Researcher: The target is the polyketide cyclase/dehydrase/lipid transport protein from Edaphobacter modestus. Every structure and every binding effect discussed here is a computer prediction, not a laboratory measurement. Numbering runs sequentially along each chain.

Target: MIRRTCAVLLAAAIFGMNGHAQVPTHQGLTFNGDGALRNNQIHWPKGFEPEQADLFAHNEIDIRAGCETAFSNLVDAEAWPSWYSNSKDVKVLNTPDHRLRKKARISWETFGFHIESRVWEFESSSRLGWFGDGKDLHAYHTFLLTKAPEGCHVVTEEVVKGPGAIQFREQQPNAMHEGHQLWLTTLRDRSEKH

Starting nanobody: QVQLQESGGGLVMTGGSLRLSCAVSGRTFDSWIIAWFRQAPGKEREFVSGMNLGGGTTYSADSVKDRFTISRDKTKNTVYLQMNSLKPEDTAVYYCAAGLAFFPSQISESDRYHYWGQGTQVTVSS

Round one is Tyr113Ser + His114Thr. How does it fare?

Modeller: It is predicted to be strongly deleterious, so the start remains the incumbent. Both residues sit in the third binding loop, CDR3. His114 packs against the target's Leu182 and Thr186, while Tyr113 has no steady target contact. The variant's predicted placement is too uncertain to read new contacts. Thr114 is smaller and lacks the aromatic ring, which may cost packing.

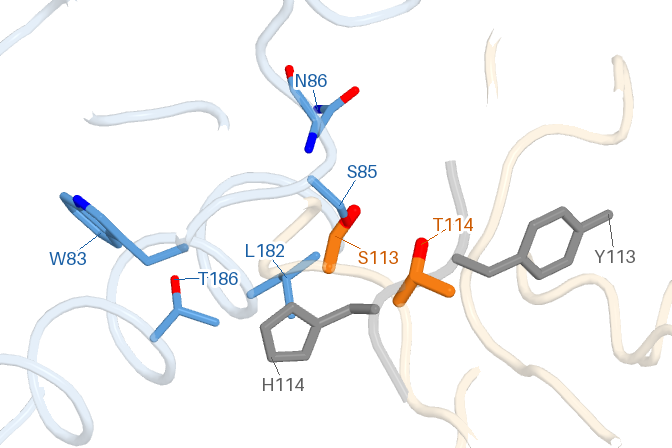
His114Thr + Tyr113Ser, with the old side chains gray, the new ones orange and target residues including Leu182 and Thr186 blue, laid onto the earlier design's pose. Dashes in these pictures mark polar contacts in a single prediction; the text follows the consensus of the predictions, so the two can differ.

Researcher: Next, Ser31Asp + Asp111Glu on the same incumbent?

Modeller: Predicted binding is much weaker, and neither edit is kept. In the first binding loop, CDR1, Ser31 hydrogen-bonds to the target's Glu178 through both its backbone and its side chain. In CDR3, Asp111 forms a salt bridge with the target's Lys88. No reliable pose emerges for the variant. Asp31 would put a negative charge near Glu178, so repulsion may contribute; Glu111 keeps its charge but is longer.

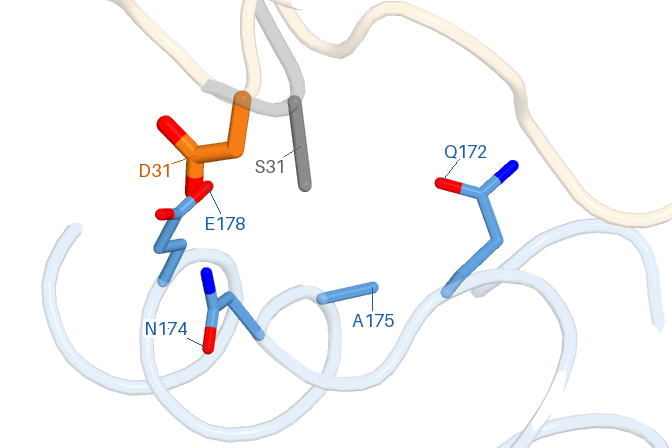
Ser31Asp laid onto the earlier design's pose, with the target's Gln172, Asn174, Ala175 and Glu178.

Researcher: What about four CDR3 edits together, Phe102Ile + Phe103Arg + Glu109Gln + Arg112Tyr?

Modeller: The set ranks far worse, and the incumbent stands. Phe102 packs on the target's Phe111, Gln172 and Ala175 and makes a backbone hydrogen bond to Gln172; Phe103 packs on Gly112. Each chain has a Glu109: the binder's pairs with the target's Lys88, while the binder's Arg112 pairs with the target's Glu109, despite lying near Lys88. Gln109 and Tyr112 carry no charge for those salt bridges, a likely part of the loss, though the variant's interface is unresolved.

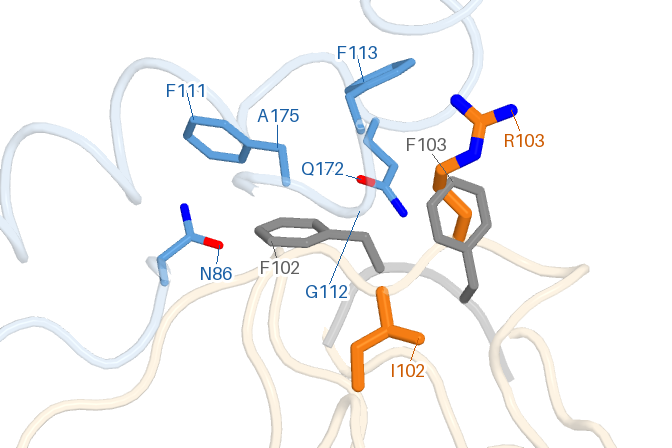
Phe102Ile + Phe103Arg, with target residues including Asn86, Phe111, Gly112, Gln172 and Ala175.

Researcher: And Phe29Tyr + Asp30Phe + Phe102Pro + Arg112Tyr?

Modeller: This is predicted to impair binding severely, so nothing carries forward. In CDR1, Phe29 packs on the target's Glu178, and Asp30 makes a backbone hydrogen bond to the same residue. In CDR3, Phe102 and Arg112 hold the contacts just described. The model cannot place the variant with confidence. Pro102 is smaller than phenylalanine and has no aromatic ring, so it probably fills that site poorly, but the four effects cannot be separated.

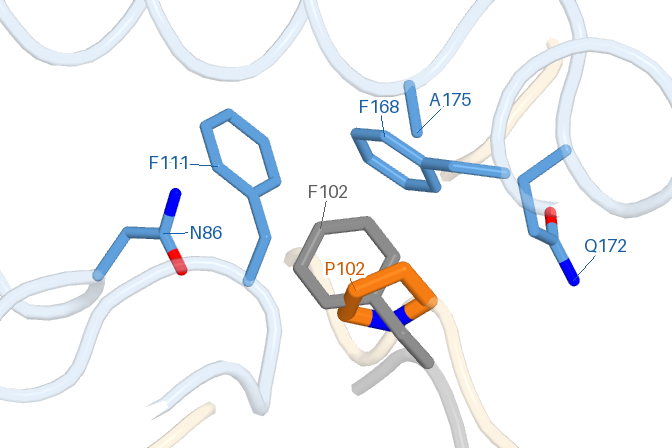
Phe102Pro, with the target's Asn86, Phe111, Phe168, Gln172 and Ala175.

Researcher: Does Phe29Asp + Asp30Pro + Phe102Leu + His114Ser do any better or worse?

Modeller: It also ranks far below the incumbent, which is unchanged. The edits touch the Phe29 and Asp30 contacts with Glu178, the Phe102 packing and the His114 packing on Leu182 and Thr186. What replaces them is unclear, since the predicted complex is not dependable. Asp29 swaps a greasy ring for a negative charge near Glu178, which plausibly hurts.

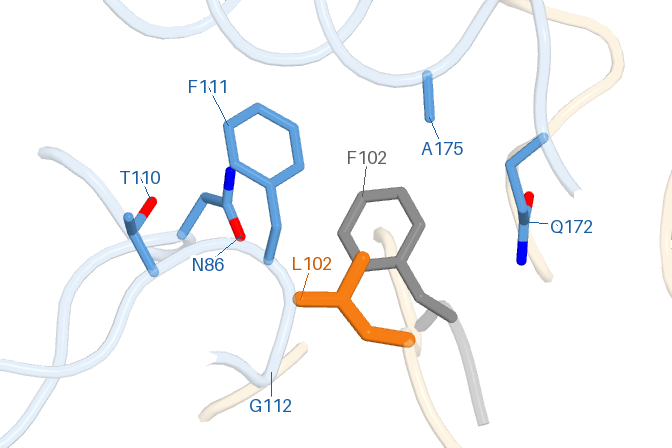
Phe102Leu laid onto the earlier design's pose, with target residues including Asn86, Phe111, Gly112, Gln172 and Ala175.

Researcher: Now Gly55Lys + Ala101Ile?

Modeller: This pair is predicted to be beneficial, and both edits join the incumbent. Gly55, in the second binding loop, CDR2, has no steady target contact; Lys55 only grazes the target's Gln171. In CDR3, neither Ala101 nor Ile101 makes a steady one. These contacts do not explain the gain, nor show which edit matters.

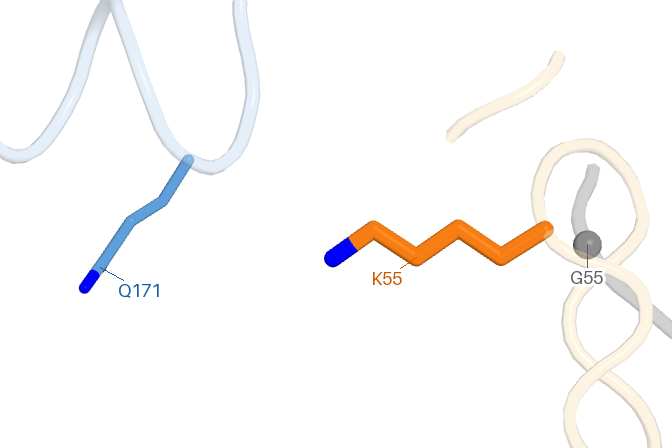
Gly55Lys, with the target's Gln171.

Researcher: On that new incumbent, what do Phe103Tyr + Asp111Tyr do?

Modeller: Predicted binding is weaker, so both are dropped. Tyr103 packs on the target's Gly112 just as Phe103 does. Asp111 by now has only light contact with Ser85 and Lys88; Tyr111 hydrogen-bonds to Lys88 and packs on it. Yet the binder's Glu109 loses its salt bridge with Lys88. Losing that charge pairing may outweigh the new tyrosine contacts.

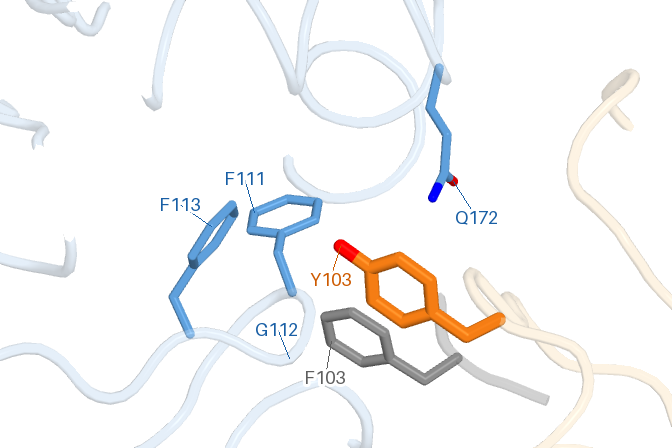
Phe103Tyr, with the target's Phe111, Gly112, Phe113 and Gln172.

Researcher: And Leu53Trp + Phe103Met?

Modeller: The pair ranks better and is carried forward. Residue 53, in CDR2, has no steady target contact as either leucine or tryptophan. Met103 touches Gly112 more lightly than Phe103 did. The listed contacts therefore offer no reason for the improvement, and the two edits cannot be credited separately.

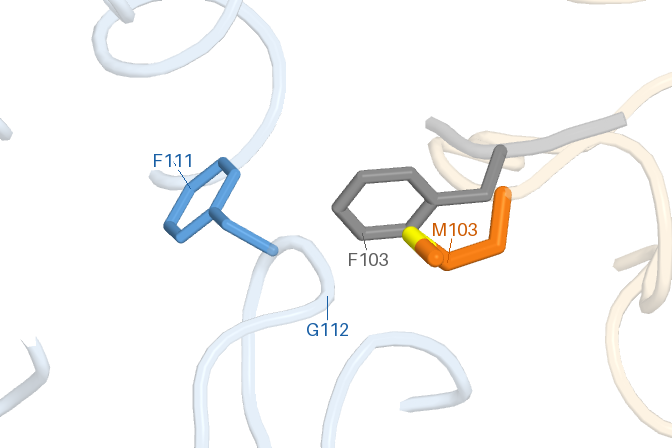
Phe103Met, with the target's Phe111 and Gly112.

Researcher: What happens with Arg27His + Tyr115Phe?

Modeller: It is predicted to be deleterious, and the incumbent holds. Position 27, in CDR1, lacks steady target contact before and after. In CDR3, Tyr115 lightly touches Leu182 and Thr185, whereas Phe115 packs on Leu182. Phe29 also gains packing on Gln181, but Ser31 loses its side chain's hydrogen bond to the backbone of Ala175. That lost polar contact may offset the added packing.

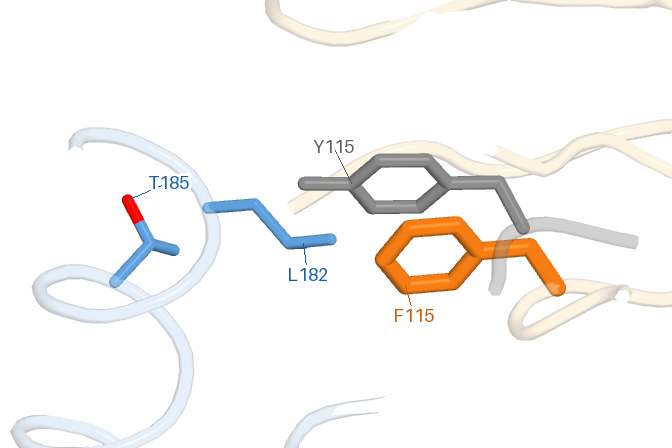
Tyr115Phe, with the target's Leu182 and Thr185.

Researcher: Consider Asp30Ala + Arg112Tyr.

Modeller: Predicted binding is far weaker, so neither is kept. Ala30 loses the backbone hydrogen bond to Glu178 and only brushes Asn174 and Glu178. Tyr112 hydrogen-bonds to Lys88 and packs on it, and Met103 packs on Gly112, but Arg112's salt bridge with the target's Glu109 is gone. An uncharged tyrosine cannot replace that pairing, a plausible share of the loss.

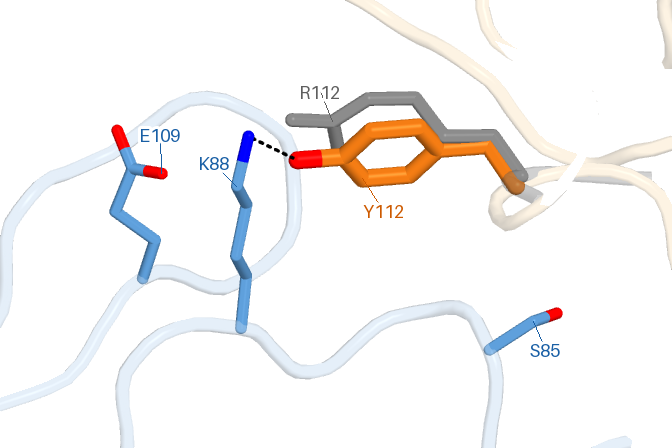
Arg112Tyr, with the target's Ser85, Lys88 and Glu109.

Researcher: Next is Trp32Leu + Ile33Val, both in CDR1?

Modeller: The pair is predicted to impair binding, and the incumbent is retained. Trp32 packs on Glu178 and Leu182; Leu32 has no steady target contact. Residue 33 has none in either form. Ser31 loses its contacts with Ala175, and Lys55 its side chain's hydrogen bond to the backbone of Gln171. Phe102 gains packing on Asn86 and a backbone hydrogen bond to Gln172. The smaller Leu32, without an aromatic ring, may simply cover less of the target.

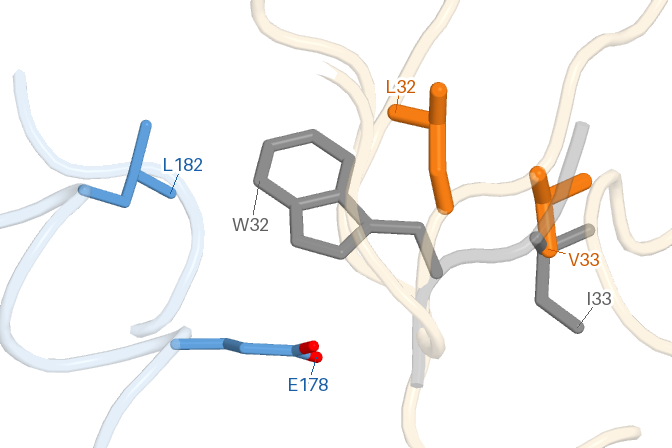
Trp32Leu + Ile33Val, with the target's Glu178 and Leu182.

Researcher: How about Phe29Leu + Leu100Tyr + Phe102Thr + Tyr115Leu?

Modeller: The combination ranks far worse and is set aside. Phe29 lightly touches Glu178; Leu100 does the same with Glu178, Gly179 and Leu182; Tyr115 grazes Leu182 and Thr185. Phe102 packs more firmly, on Phe111, Phe168 and Ala175. The variant's binding arrangement is uncertain. Thr102 is small and partly polar, so poorer packing there is a reasonable suspicion.

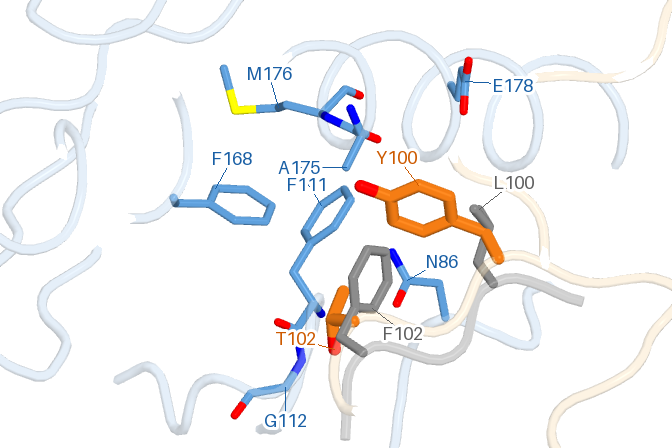
Phe102Thr + Leu100Tyr laid onto the earlier design's pose, with target residues including Phe111, Phe168, Ala175 and Glu178.

Researcher: And Phe29Trp + Asp30Asn + Ser31Arg + Gln106Arg?

Modeller: This is predicted to be strongly deleterious, leaving the incumbent as it was. Ser31 hydrogen-bonds to Glu178 and to the backbone of Ala175, on which it also packs. Asp30 has its backbone bond to Glu178, and Gln106, in CDR3, lightly touches the target's Glu109. No trustworthy new interface is available. Arg31 is much larger than serine and may not fit in its place, even with Glu178 nearby to attract its charge.

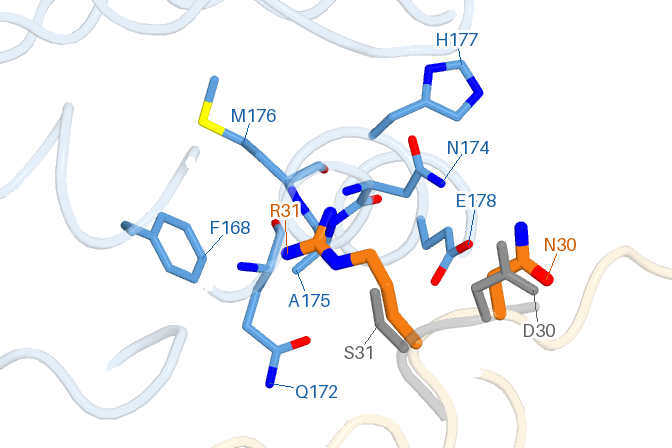
Ser31Arg + Asp30Asn laid onto the earlier design's pose, with target residues including Gln172, Asn174, Ala175 and Glu178.

Researcher: Then Ser31Asn + Trp32Leu + Ile33Val + Gly54Lys?

Modeller: Predicted binding is stronger, and all four edits enter the incumbent. Asn31 hydrogen-bonds to Gln172 and keeps the backbone bond to Glu178, while giving up serine's contacts with Ala175 and its side-chain bond to Glu178. Leu32 again loses tryptophan's packing; Val33 and Lys54, the latter in CDR2, make no steady contact. Asp30 now packs on Asn174, Leu100 on Glu178 and Phe102 on Asn86, though Lys55 loses its bond to Gln171. The added packing may help, but no single edit can be credited.

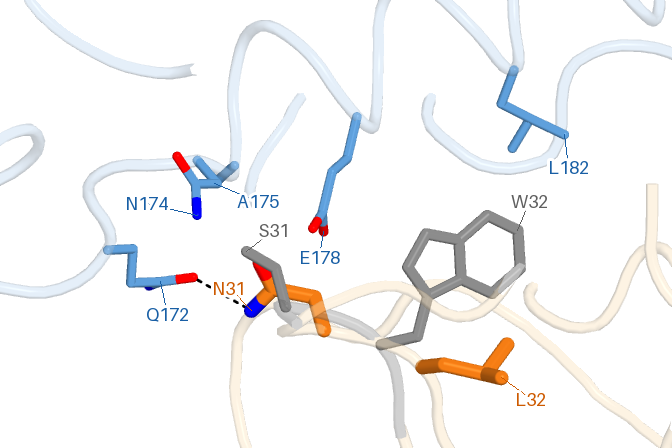
Ser31Asn + Trp32Leu, with the target's Gln172, Asn174, Ala175, Glu178 and Leu182.

Researcher: From there, Asn31Ser + Met103Phe + Gln106Met + Ile107Val?

Modeller: The set is predicted to be neutral, so the incumbent stays. Ser31 exchanges the bond to Gln172 for a side-chain bond to Glu178 and keeps its backbone bond there. Phe103 packs on Gly112 as Met103 does. Met106 loses light contacts with the target's Glu109, Phe111 and Gly112, and residue 107 has no steady contact either way. Asp30's packing on Asn174 disappears, as do Arg112's packing on Lys88 and backbone bond to Ser85. Serine and asparagine are both small and polar, which may make them near-interchangeable here.

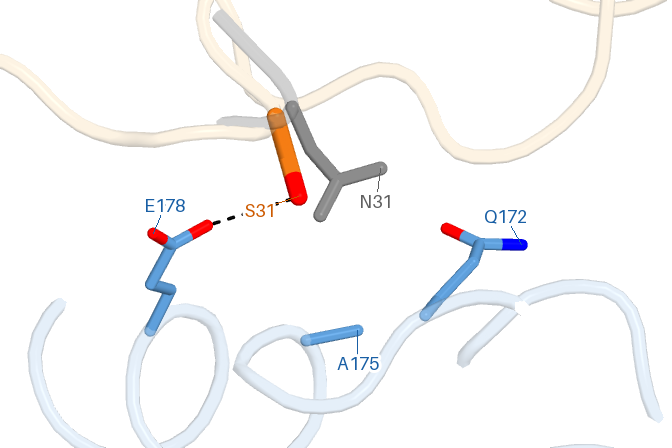
Asn31Ser, with the target's Gln172, Ala175 and Glu178.

Researcher: And Asn31Glu + Phe102Ile?

Modeller: It ranks far worse, and neither edit is adopted. Glu31 packs on Ala175 and keeps the backbone bond to Glu178, but loses the bond to Gln172. Ile102 keeps its packing on Phe111 and its backbone bond to Gln172, but not its packing on Asn86 and Ala175. Met103 also lets go of Gly112. A negative charge near Glu178 and a smaller side chain at 102 may both contribute.

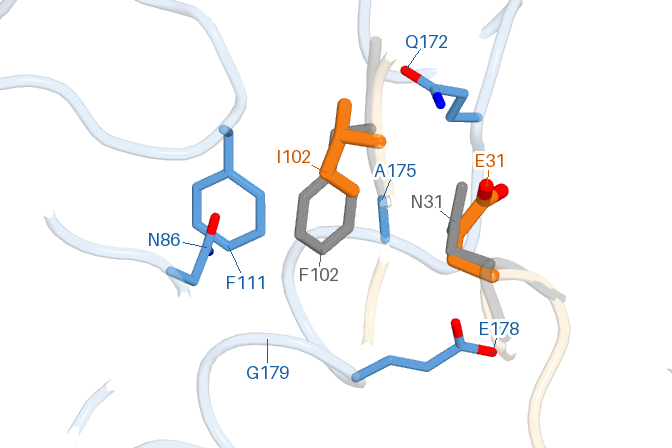
Phe102Ile + Asn31Glu, with target residues including Asn86, Phe111, Gln172, Ala175 and Glu178.

Researcher: Which design finishes best overall?

Modeller: The incumbent from round fourteen, predicted to bind far more strongly than the start. It carries Ser31Asn + Trp32Leu + Ile33Val + Leu53Trp + Gly54Lys + Gly55Lys + Ala101Ile + Phe103Met.

Final design: QVQLQESGGGLVMTGGSLRLSCAVSGRTFDNLVIAWFRQAPGKEREFVSGMNWKKGTTYSADSVKDRFTISRDKTKNTVYLQMNSLKPEDTAVYYCAAGLIFMPSQISESDRYHYWGQGTQVTVSS

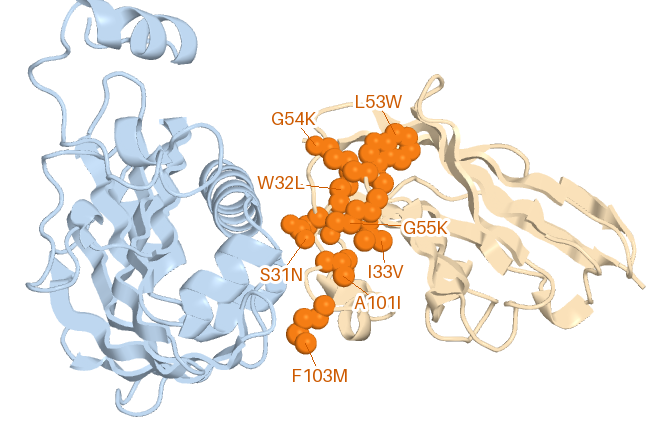
The whole final complex, with the target pale blue, the binder pale orange and the side chains changed from the start shown as orange spheres.

Researcher: So what does this target want from a binder?

Modeller: The predictions favor a large aromatic at 102, packed against Phe111, Ala175 and Asn86: isoleucine, proline, leucine and threonine all appear in much worse rounds, though always with other edits. They also favor keeping Phe29, Asp30 and His114, whose replacements fare badly in every combination tried.

Charge matters in CDR3. Glu109 suits the target's Lys88, and Arg112 suits the target's Glu109; tyrosine at 112 falls far behind in three different combinations. At 31, a small, uncharged polar residue looks best. Serine and asparagine both serve, while rounds with aspartate, glutamate or arginine rank far worse.

Some positions are more forgiving. Phenylalanine and methionine both work at 103. Leucine at 32 sits in one worse round and one better one, so its value seems to depend on its companions. The CDR2 changes at 53, 54 and 55 accompany predicted gains without clear contacts to explain them, so they are leads rather than rules.